# Shaping an antibody interface on a DRBM domain-containing protein

The surface this antibody covers combines a loop, a set of strands and a helical face. It belongs to a DRBM domain-containing protein from Pleosporales, and the sequence shown may be a single domain of that protein.

Target sequence: MTERTRTRREPLPNLRGEDETEIQLLTQLIESGAWMLSPLRPPTCVIGRIPPEEVTDGGPKYCVSLYSMGNGGVKGLDSGPKHGLTRKEALSKLLFQVETELGRMMITDKREKREREEVRDREERRAGGSGNN

The binder is an antibody Fv, made of heavy-chain and light-chain variable domains.

Starting design: VH: DVQLVESGGGLVQPGGSRKLSCAASGFTFNDYGMHWVRQAPEKGLEWVAYINYDGSKKYYADTVKGRFTISRDNPKNTLFLQMTSLRSEDTAMYYCARPYESERRPYPGIYVWGAGTTVTVSS VL: DIQLTQSPASLAVSLGQRVTISCRASESDGAAEFGEMQWYQQKPGQPPKLLIYADALRASGVPARFSGSGSGTDFSLNIHPVEEDDIAMYFCQQEFFFRYTFGGGTKLEIK

Computed backbone of the complex, before any changes:
């Protein structure tokens, strides 16, 4: 063995940043919100690396998606992918989409509740409604 | 051979109605969301509407909301755009278009385009 | 709503030169940076052709002389070296939560 074949190993690149706690939090927020939108099969937020041969200079390096698993392991893509130069960027896009869908759901639910209450109030007035108590 | 063929264009008077059709072939139609995009003569592109793979979600540009309805017939591999209350600014070439990948997979940009059908709104 | 400001509106360059087309996304609440940018080429009498998606990824069959760059709200399409086949209109397009907005277009001419 020559000294050249025993060259000191260079450290592996750090493929994860110092933001691992933030990445975990973003993932949890995405999954919690998505579960509210689709409670029967809670989706999993996954982070992928774009294949090295497809990465362009200054282009996205990560993609993030929501998947759910059906019976027999049948995978379903629920949302995404969203792309980013960093995991945080890609996750932020997916979180924004989930939060927007949640907001739409909440507004729709409130409008429907108000409409049901208006119908009930109108019916009580026609029936000569009694006092409270 | 992936192919999208639009039809149903033509001349219509203001306030009139028109239904565009798009026949899809060469791919599994019900795996994909679909777009309508229009282009007025010698002008830029304007996105009109999107419908997801099973038709449960529909999205519209603000310029057409309330007047246009996107729909699909998956057994017949056909996309539709029902246009009502047509105005002169609706005069354009209307393209049927498909995303790069299916909704059951990543769907970046708009990849497959038809040749278009022209709608002309004039009195 | 997201608005796209694309510039220049037109340009003419010599073969082999570098072309840069700019696209800036804006929205009153700052949400534009959550979108993703696409670039299209449209030759006369033809429908658009996708060149770049997800800010900088090339679509299948697109030559490497087309490249996208930028992030957030400011994006560019670069063409280098410019070839005669590149005479076309170019459009940026932002995809944002099932909303799709096109830029005004850039006409590229070759001397």
């Amino acid at each position: 063995m020559t000294e050249r074949t025993r060259t000191r190993r260079e450290p592996l690149p750090n493929l994860r940043g110092e933001d691992e706690t933030e990445i975990q939090l973003l993932t949890q927020l995405i999954e919690s919100g998505a579960w509210m939108l689709s409670p029967l099969r809670p989706p999993t937020c996954v982070i992928g690396r774009i294949p090295p041969e497809e990465v362009t200079d200054g282009g996205p390096k990560y993609c993030v998606s929501l998947y759910s698993m059906g019976n027999g392991g049948v995978k379903g893509l629920d949302s995404g992918p969203k792309h980013g130069l960093t995991r945080k960027e890609a996750l932020s896009k997916l979180l924004f989409q989930v939060e927007t869908e949640l907001g739409r759901m909440m507004i729709t639910d409130k409008r429907e509740k108000r409409e049901r209450e208006e119908v009930r109030d109108r019916e009580e007035r026609r029936a000569g409604g009694s006092g409270n108590n | 051979d992936v192919q999208l063929v639009e039809s149903g264009g033509g001349l219509v008077q203001p306030g009139g109605s028109r239904k565009l059709s798009c026949a899809a072939s060469g791919f599994t139609f019900n795996d994909y969301g679909m777009h309508w995009v229009r282009q007025a003569p010698e002008k830029g592109l304007e996105w009109v509407a999107y419908i997801n793979y099973d038709g449960s979600k529909k999205y519209y540009a603000d310029t057409v909301k309330g007047r246009f309805t996107i729909s699909r017939d998956n057994p017949k591999n056909t996309l539709f755009l029902q246009m009502t209350s047509l105005r002169s600014e609706d005069t354009a070439m209307y393209y049927c278009a498909r995303p790069y990948e299916s909704e059951r997979r990543p769907y970046p940009g708009i990849y497959v385009w038809g040749a278009g059908t022209t709608v002309t709104v004039s009195s | 709503d997201i608005q796209l400001t694309q510039s220049p509106a037109s340009l003419a360059v010599s073969l082999g030169q570098r072309v840069t087309i700019s696209c800036r996304a804006s929205e009153s609440d700052g949400a534009a940076e959550f979108g993703e940018m696409q670039w299209y080429q449209q030759k006369p009498g033809q429908p658009p052709k996708l060149l770049i998606y997800a800010d900088a990824l090339r679509a299948s069959g697109v030559p490497a002389r087309f490249s996208g760059s930028g992030s957030g709200t400011d994006f560019s399409l670069n063409i280098h070296p410019v070839e005669e086949d590149d005479i076309a209109m170019y459009f940026c397009q932002q995809e944002f939560f099932f909303r799709y907005t096109f830029g005004g277009g850039t006409k590229l001419e070759i001397k």

Residues are numbered sequentially along each chain, not by an antibody numbering scheme. Every structure here, and every gain, loss or tie, is a computational estimate rather than a measurement.

At the start, the light chain supplies most of the contacts. Its CDR-L2 meets target T56 and P60 in the loop and H83 on a strand, CDR-L1 reaches from that strand to target K93 and F96, and CDR-L3 lies against the helical face. Each design is made from the best so far, the incumbent, and compared with it.

## CDR-L2 and CDR-L3, from loop to helix

The light-chain A56V variant is predicted to bind far more weakly than the incumbent, which is still the starting design. The alanine makes a backbone hydrogen bond to target T56, but with valine the complex cannot be modelled with confidence. Valine branches at its beta carbon, right beside the backbone, and may crowd this close approach to the target's loop.

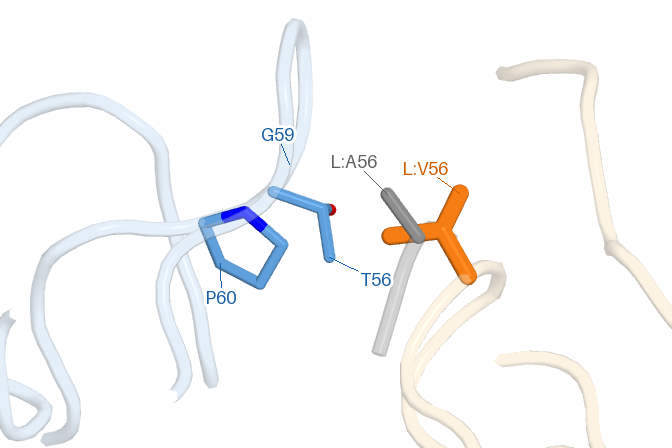
Light-chain A56V near target T56, G59 and P60, with the old side chain in gray, the new one in orange and target residues in blue. In every panel, a dashed line is a polar contact in that particular model; the text follows the consensus of the predictions, so the two can differ.

The binder bearing light-chain F98L is expected to engage the target about as tightly as the incumbent does. In CDR-L3, the phenylalanine only grazes target Q97, whereas leucine rests against both Q97 and E101. Added contact need not bring a predicted gain, and the phenylalanine stays.

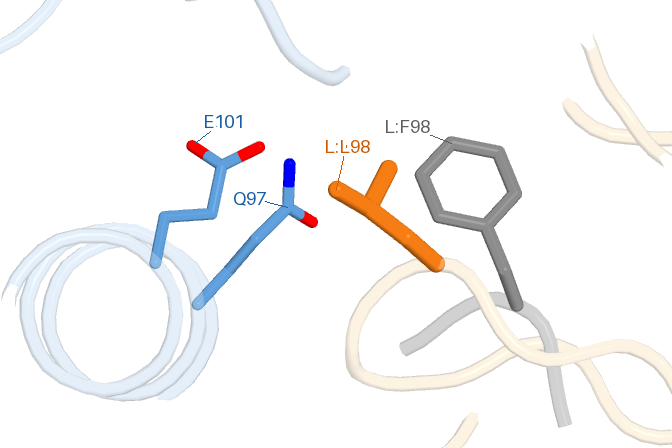
Light-chain F98L with target Q97 and E101.

Introduced into the incumbent, light-chain F98K produces essentially no change in predicted binding. Lysine lies against target D78 and hydrogen-bonds to its backbone, while heavy-chain Y53 picks up a contact with target K75. Aromatic, aliphatic and charged side chains all fare alike, suggesting that little depends on this position. The incumbent is unchanged.

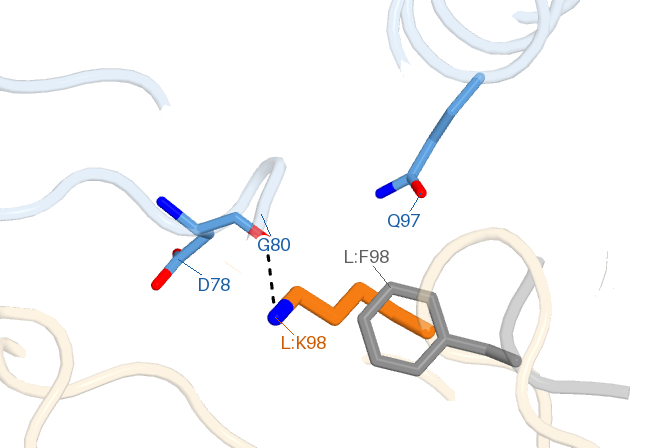
Light-chain F98K with target D78, G80 and Q97.

With light-chain A54S, predicted affinity falls sharply. This CDR-L2 alanine sits against target H83, and the serine version yields no reliable placement on the target. Serine adds only a hydroxyl, so the site may be very snug, or unable to compensate a polar group for the water it sheds. Alanine is kept.

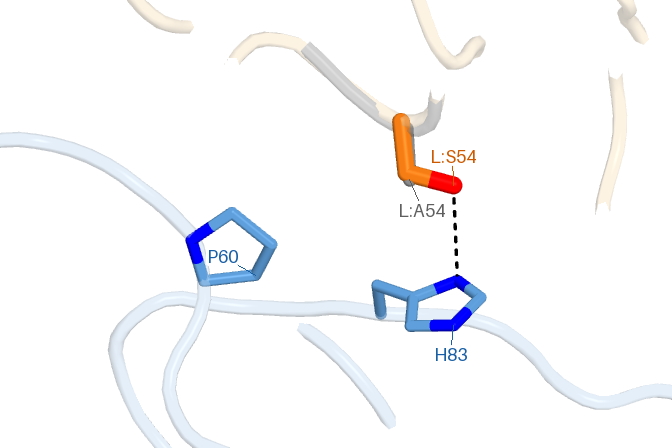
Light-chain A54S with target P60 and H83.

Light-chain A56K, compared with the incumbent, is predicted to enhance affinity. Lysine preserves the backbone hydrogen bond to target T56, adds another to the backbone of G58, and lies along G58 and G59. Heavy-chain Y53 also gains a hydrogen bond to target R41.

Glycines leave a loop's backbone exposed, which suits a long, flexible hydrogen-bond donor. Lysine is larger than valine but unbranched, so shape near the backbone probably matters more here than overall size. This design becomes the incumbent.

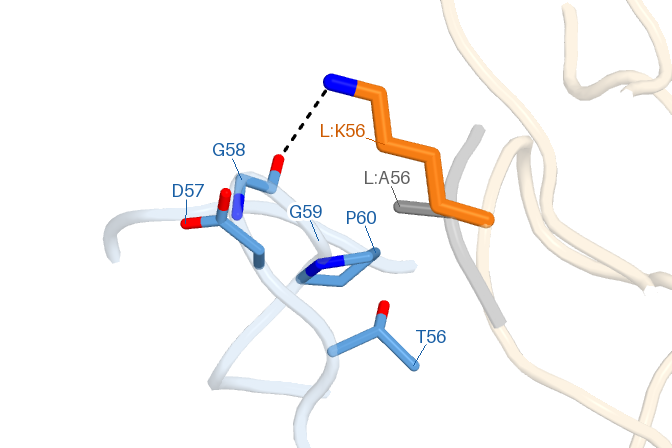
Light-chain A56K beside the target loop from T56 to P60.

## CDR-L3 and CDR-H3, along the helix and strands

In predicted binding, the light-chain F97G variant outperforms the incumbent. The phenylalanine lies against target Q97, T100, E101 and R104, while glycine merely brushes Q97 and R104. Elsewhere, heavy-chain Y100 gains a hydrogen bond to the backbone of target G80, and heavy-chain P106 loses contact with target P81.

The ring's partners are all polar or charged, so it may be a poor match despite touching so much. Removing it could also let CDR-L3 relax and the Fv settle differently. F97G joins A56K in the incumbent.

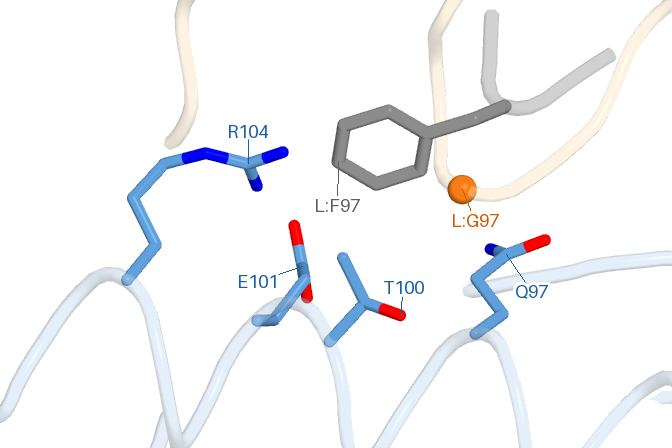
Light-chain F97G with target Q97, T100, E101 and R104.

The binder bearing heavy-chain Y107F is modelled to hold the target about as tightly as the incumbent does. This CDR-H3 tyrosine hydrogen-bonds to target E54. Phenylalanine lacks the hydroxyl and makes only a glancing contact with target P81. The lost bond seems to be worth little, perhaps because water can serve the glutamate equally well. Tyrosine remains.

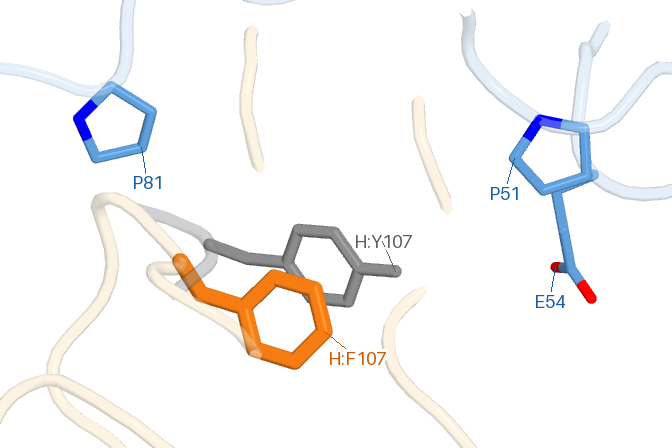
Heavy-chain Y107F with target P51, E54 and P81.

Placed in the incumbent, light-chain G97K produces a large loss in predicted binding. In place of glycine's faint contacts with target Q97 and R104, lysine presses on T100, and light-chain F34 loses its contact with target S92. Both large side chains seen at this position fare worse than glycine, which points to limited room or a need for backbone flexibility. Lysine may also be repelled by target R104. Glycine is retained.

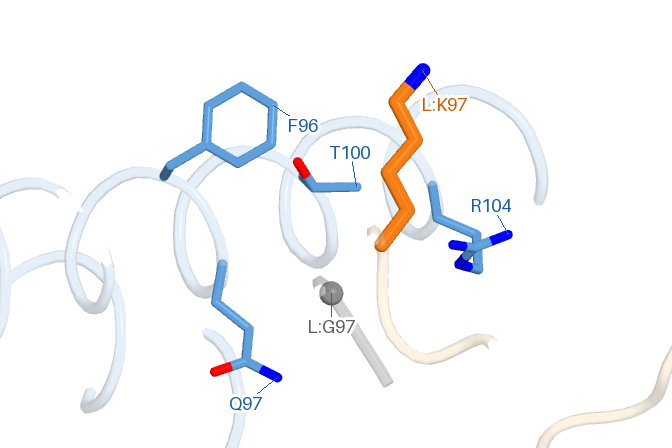
Light-chain G97K with target F96, Q97, T100 and R104.

## CDR-L2 against P60 and H83

For light-chain L57I, predicted affinity worsens. Leucine and isoleucine both rest on target P60, and heavy-chain P106 even regains its contact with target P81. However, the neighboring light-chain K56 loses its backbone hydrogen bond to target T56. Moving the side chain's branch closer to the backbone plausibly nudges CDR-L2 out of alignment, so an apparently conservative substitution can act through a neighbor. Leucine stays.

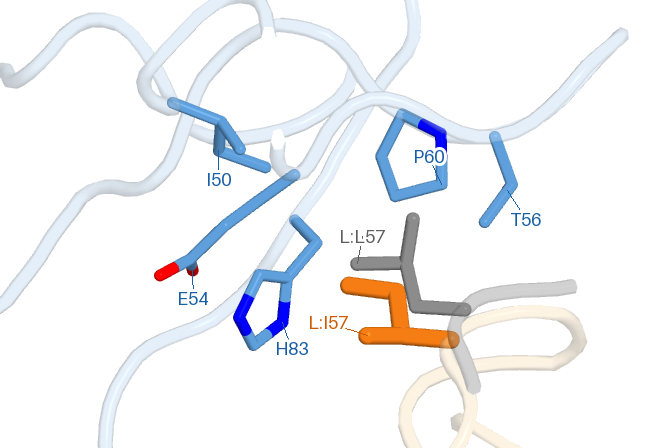
Light-chain L57I with target I50, E54, T56, P60 and H83.

Light-chain A54V, set against the incumbent, is predicted to reduce affinity greatly. Valine touches target P60 as well as H83, alanine's partner, and light-chain L57 gains a contact with target T56.

The losses reach across both chains. The salt bridge from heavy-chain K57 to target E101 disappears, as do the hydrogen bonds from heavy-chain Y100 to target G80 and from light-chain K56 to target T56. The extra bulk probably acts as a wedge that shifts the whole Fv, and the substitution is dropped.

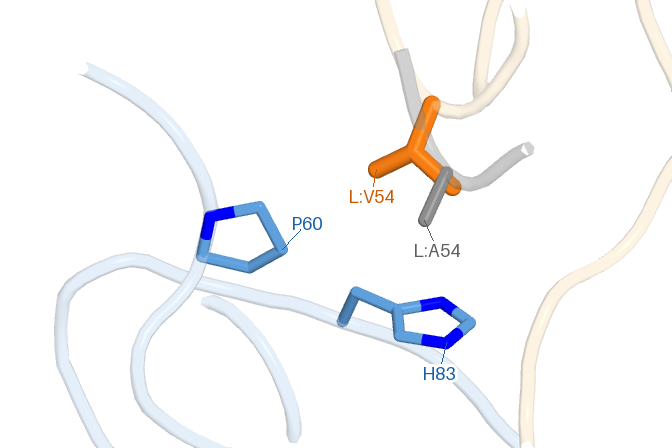
Light-chain A54V with target P60 and H83.

## CDR-L1, CDR-H1 and the strand at H83

The light-chain F34Q variant falls short of the incumbent in predicted binding. The CDR-L1 phenylalanine lies against target S92 and F96, whereas glutamine keeps only F96. The salt bridge between heavy-chain K57 and target E101 is lost too. A flexible amide is likely a poorer partner for the target's aromatic ring than another ring is, and phenylalanine is kept.

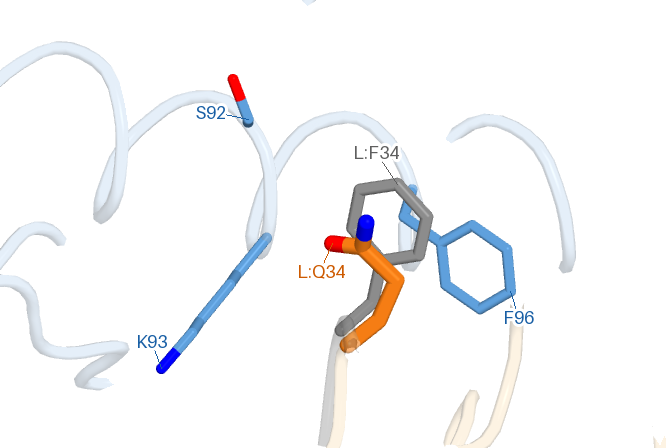
Light-chain F34Q with target S92, K93 and F96.

The binder bearing heavy-chain F29D is predicted to engage the target more tightly than the incumbent does. Neither residue at this CDR-H1 position makes lasting contact with the target. The gains appear elsewhere, with heavy-chain P106 on target P81 and light-chain Y53 on target H83. An indirect change in loop shape is possible, but the contacts do not reveal the cause. F29D is carried forward.

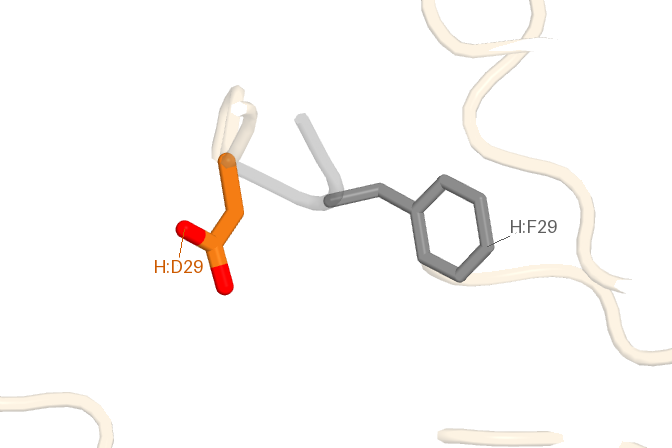
Heavy-chain F29D, with no target residue close enough to be drawn.

Introduced into this incumbent, light-chain A54T produces a steep drop in computed binding. Threonine keeps alanine's contact with target H83 and adds a hydrogen bond to it. Yet light-chain Y53 leaves H83, heavy-chain Y53 leaves target D78, and light-chain K56 loses its backbone bond to target T56.

Serine, valine and threonine differ in polarity, but all exceed alanine in size and all fare far worse. Lack of space is the simplest shared explanation, and alanine stays.

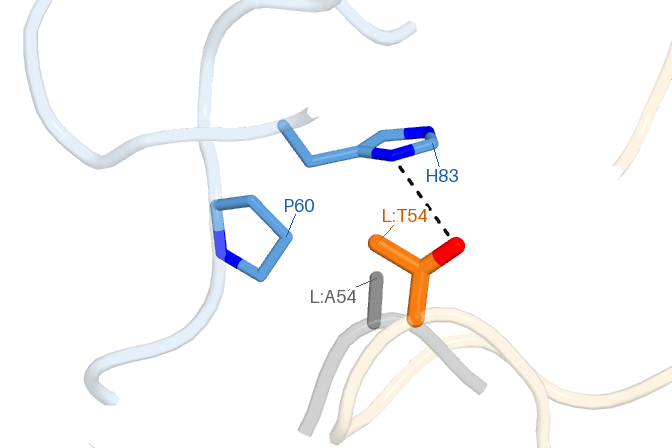
Light-chain A54T with target P60 and H83.

With light-chain E36W, predicted affinity is much worse. This CDR-L1 glutamate nestles against target K82, H83 and K93, hydrogen-bonds to both the backbone and side chain of H83, and forms a salt bridge with K93. With tryptophan, no trustworthy arrangement of the complex emerges. A bulky, neutral ring presumably cannot replace a carboxylate in this basic patch, so glutamate remains.

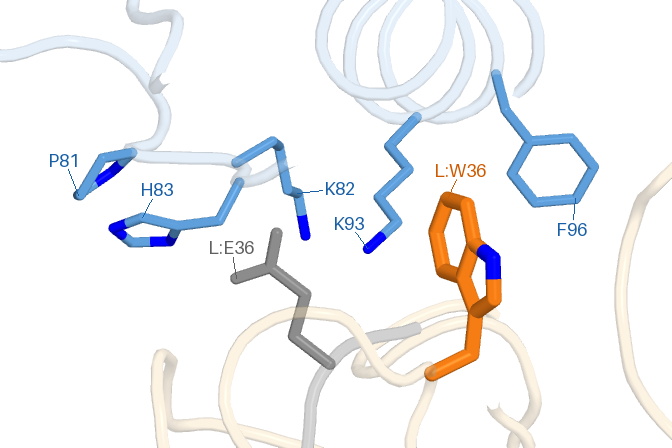
Light-chain E36W with target P81, K82, H83, K93 and F96.

## The assembled interface

The best design carries light-chain A56K, light-chain F97G and heavy-chain F29D. It is predicted to bind far better than the starting design, and its interface is modelled with confidence.

Final design: VH: DVQLVESGGGLVQPGGSRKLSCAASGFTDNDYGMHWVRQAPEKGLEWVAYINYDGSKKYYADTVKGRFTISRDNPKNTLFLQMTSLRSEDTAMYYCARPYESERRPYPGIYVWGAGTTVTVSS VL: DIQLTQSPASLAVSLGQRVTISCRASESDGAAEFGEMQWYQQKPGQPPKLLIYADKLRASGVPARFSGSGSGTDFSLNIHPVEEDDIAMYFCQQEFGFRYTFGGGTKLEIK

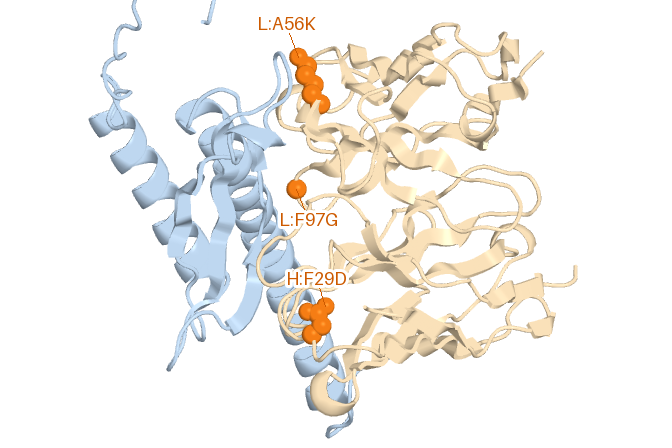
The whole final complex, with the target in pale blue, the binder in pale orange and side chains that differ from the start as orange spheres.

## What this target wants from a binder

Around target H83, the predictions favor a close fit, with alanine at light-chain 54 and glutamate at light-chain 36, which also pairs with K93. Along the target's loop, they favor lysine at light-chain 56 reaching the exposed backbone and leucine at light-chain 57 on P60. On the helical face, they favor an aromatic ring at light-chain 34 against target F96, and glycine at light-chain 97. Aspartate is preferred to phenylalanine at heavy-chain 29, for reasons that remain unclear.

Other contacts in the final model go untested by substitution. Heavy-chain Y53 lies across the target's strands, heavy-chain K57 forms salt bridges with target D78 and E101, and light-chain E95 pairs with target K82. Light-chain 98 and heavy-chain 107 tolerate the alternatives tried.

The predictions argue against enlarging light-chain 54, beta-branching at light-chain 56 or 57, a large side chain at light-chain 97, and trading the carboxylate at light-chain 36 for bulk. They favor substitutions that keep CDR-L2 seated on the target over those that add a local contact at its expense.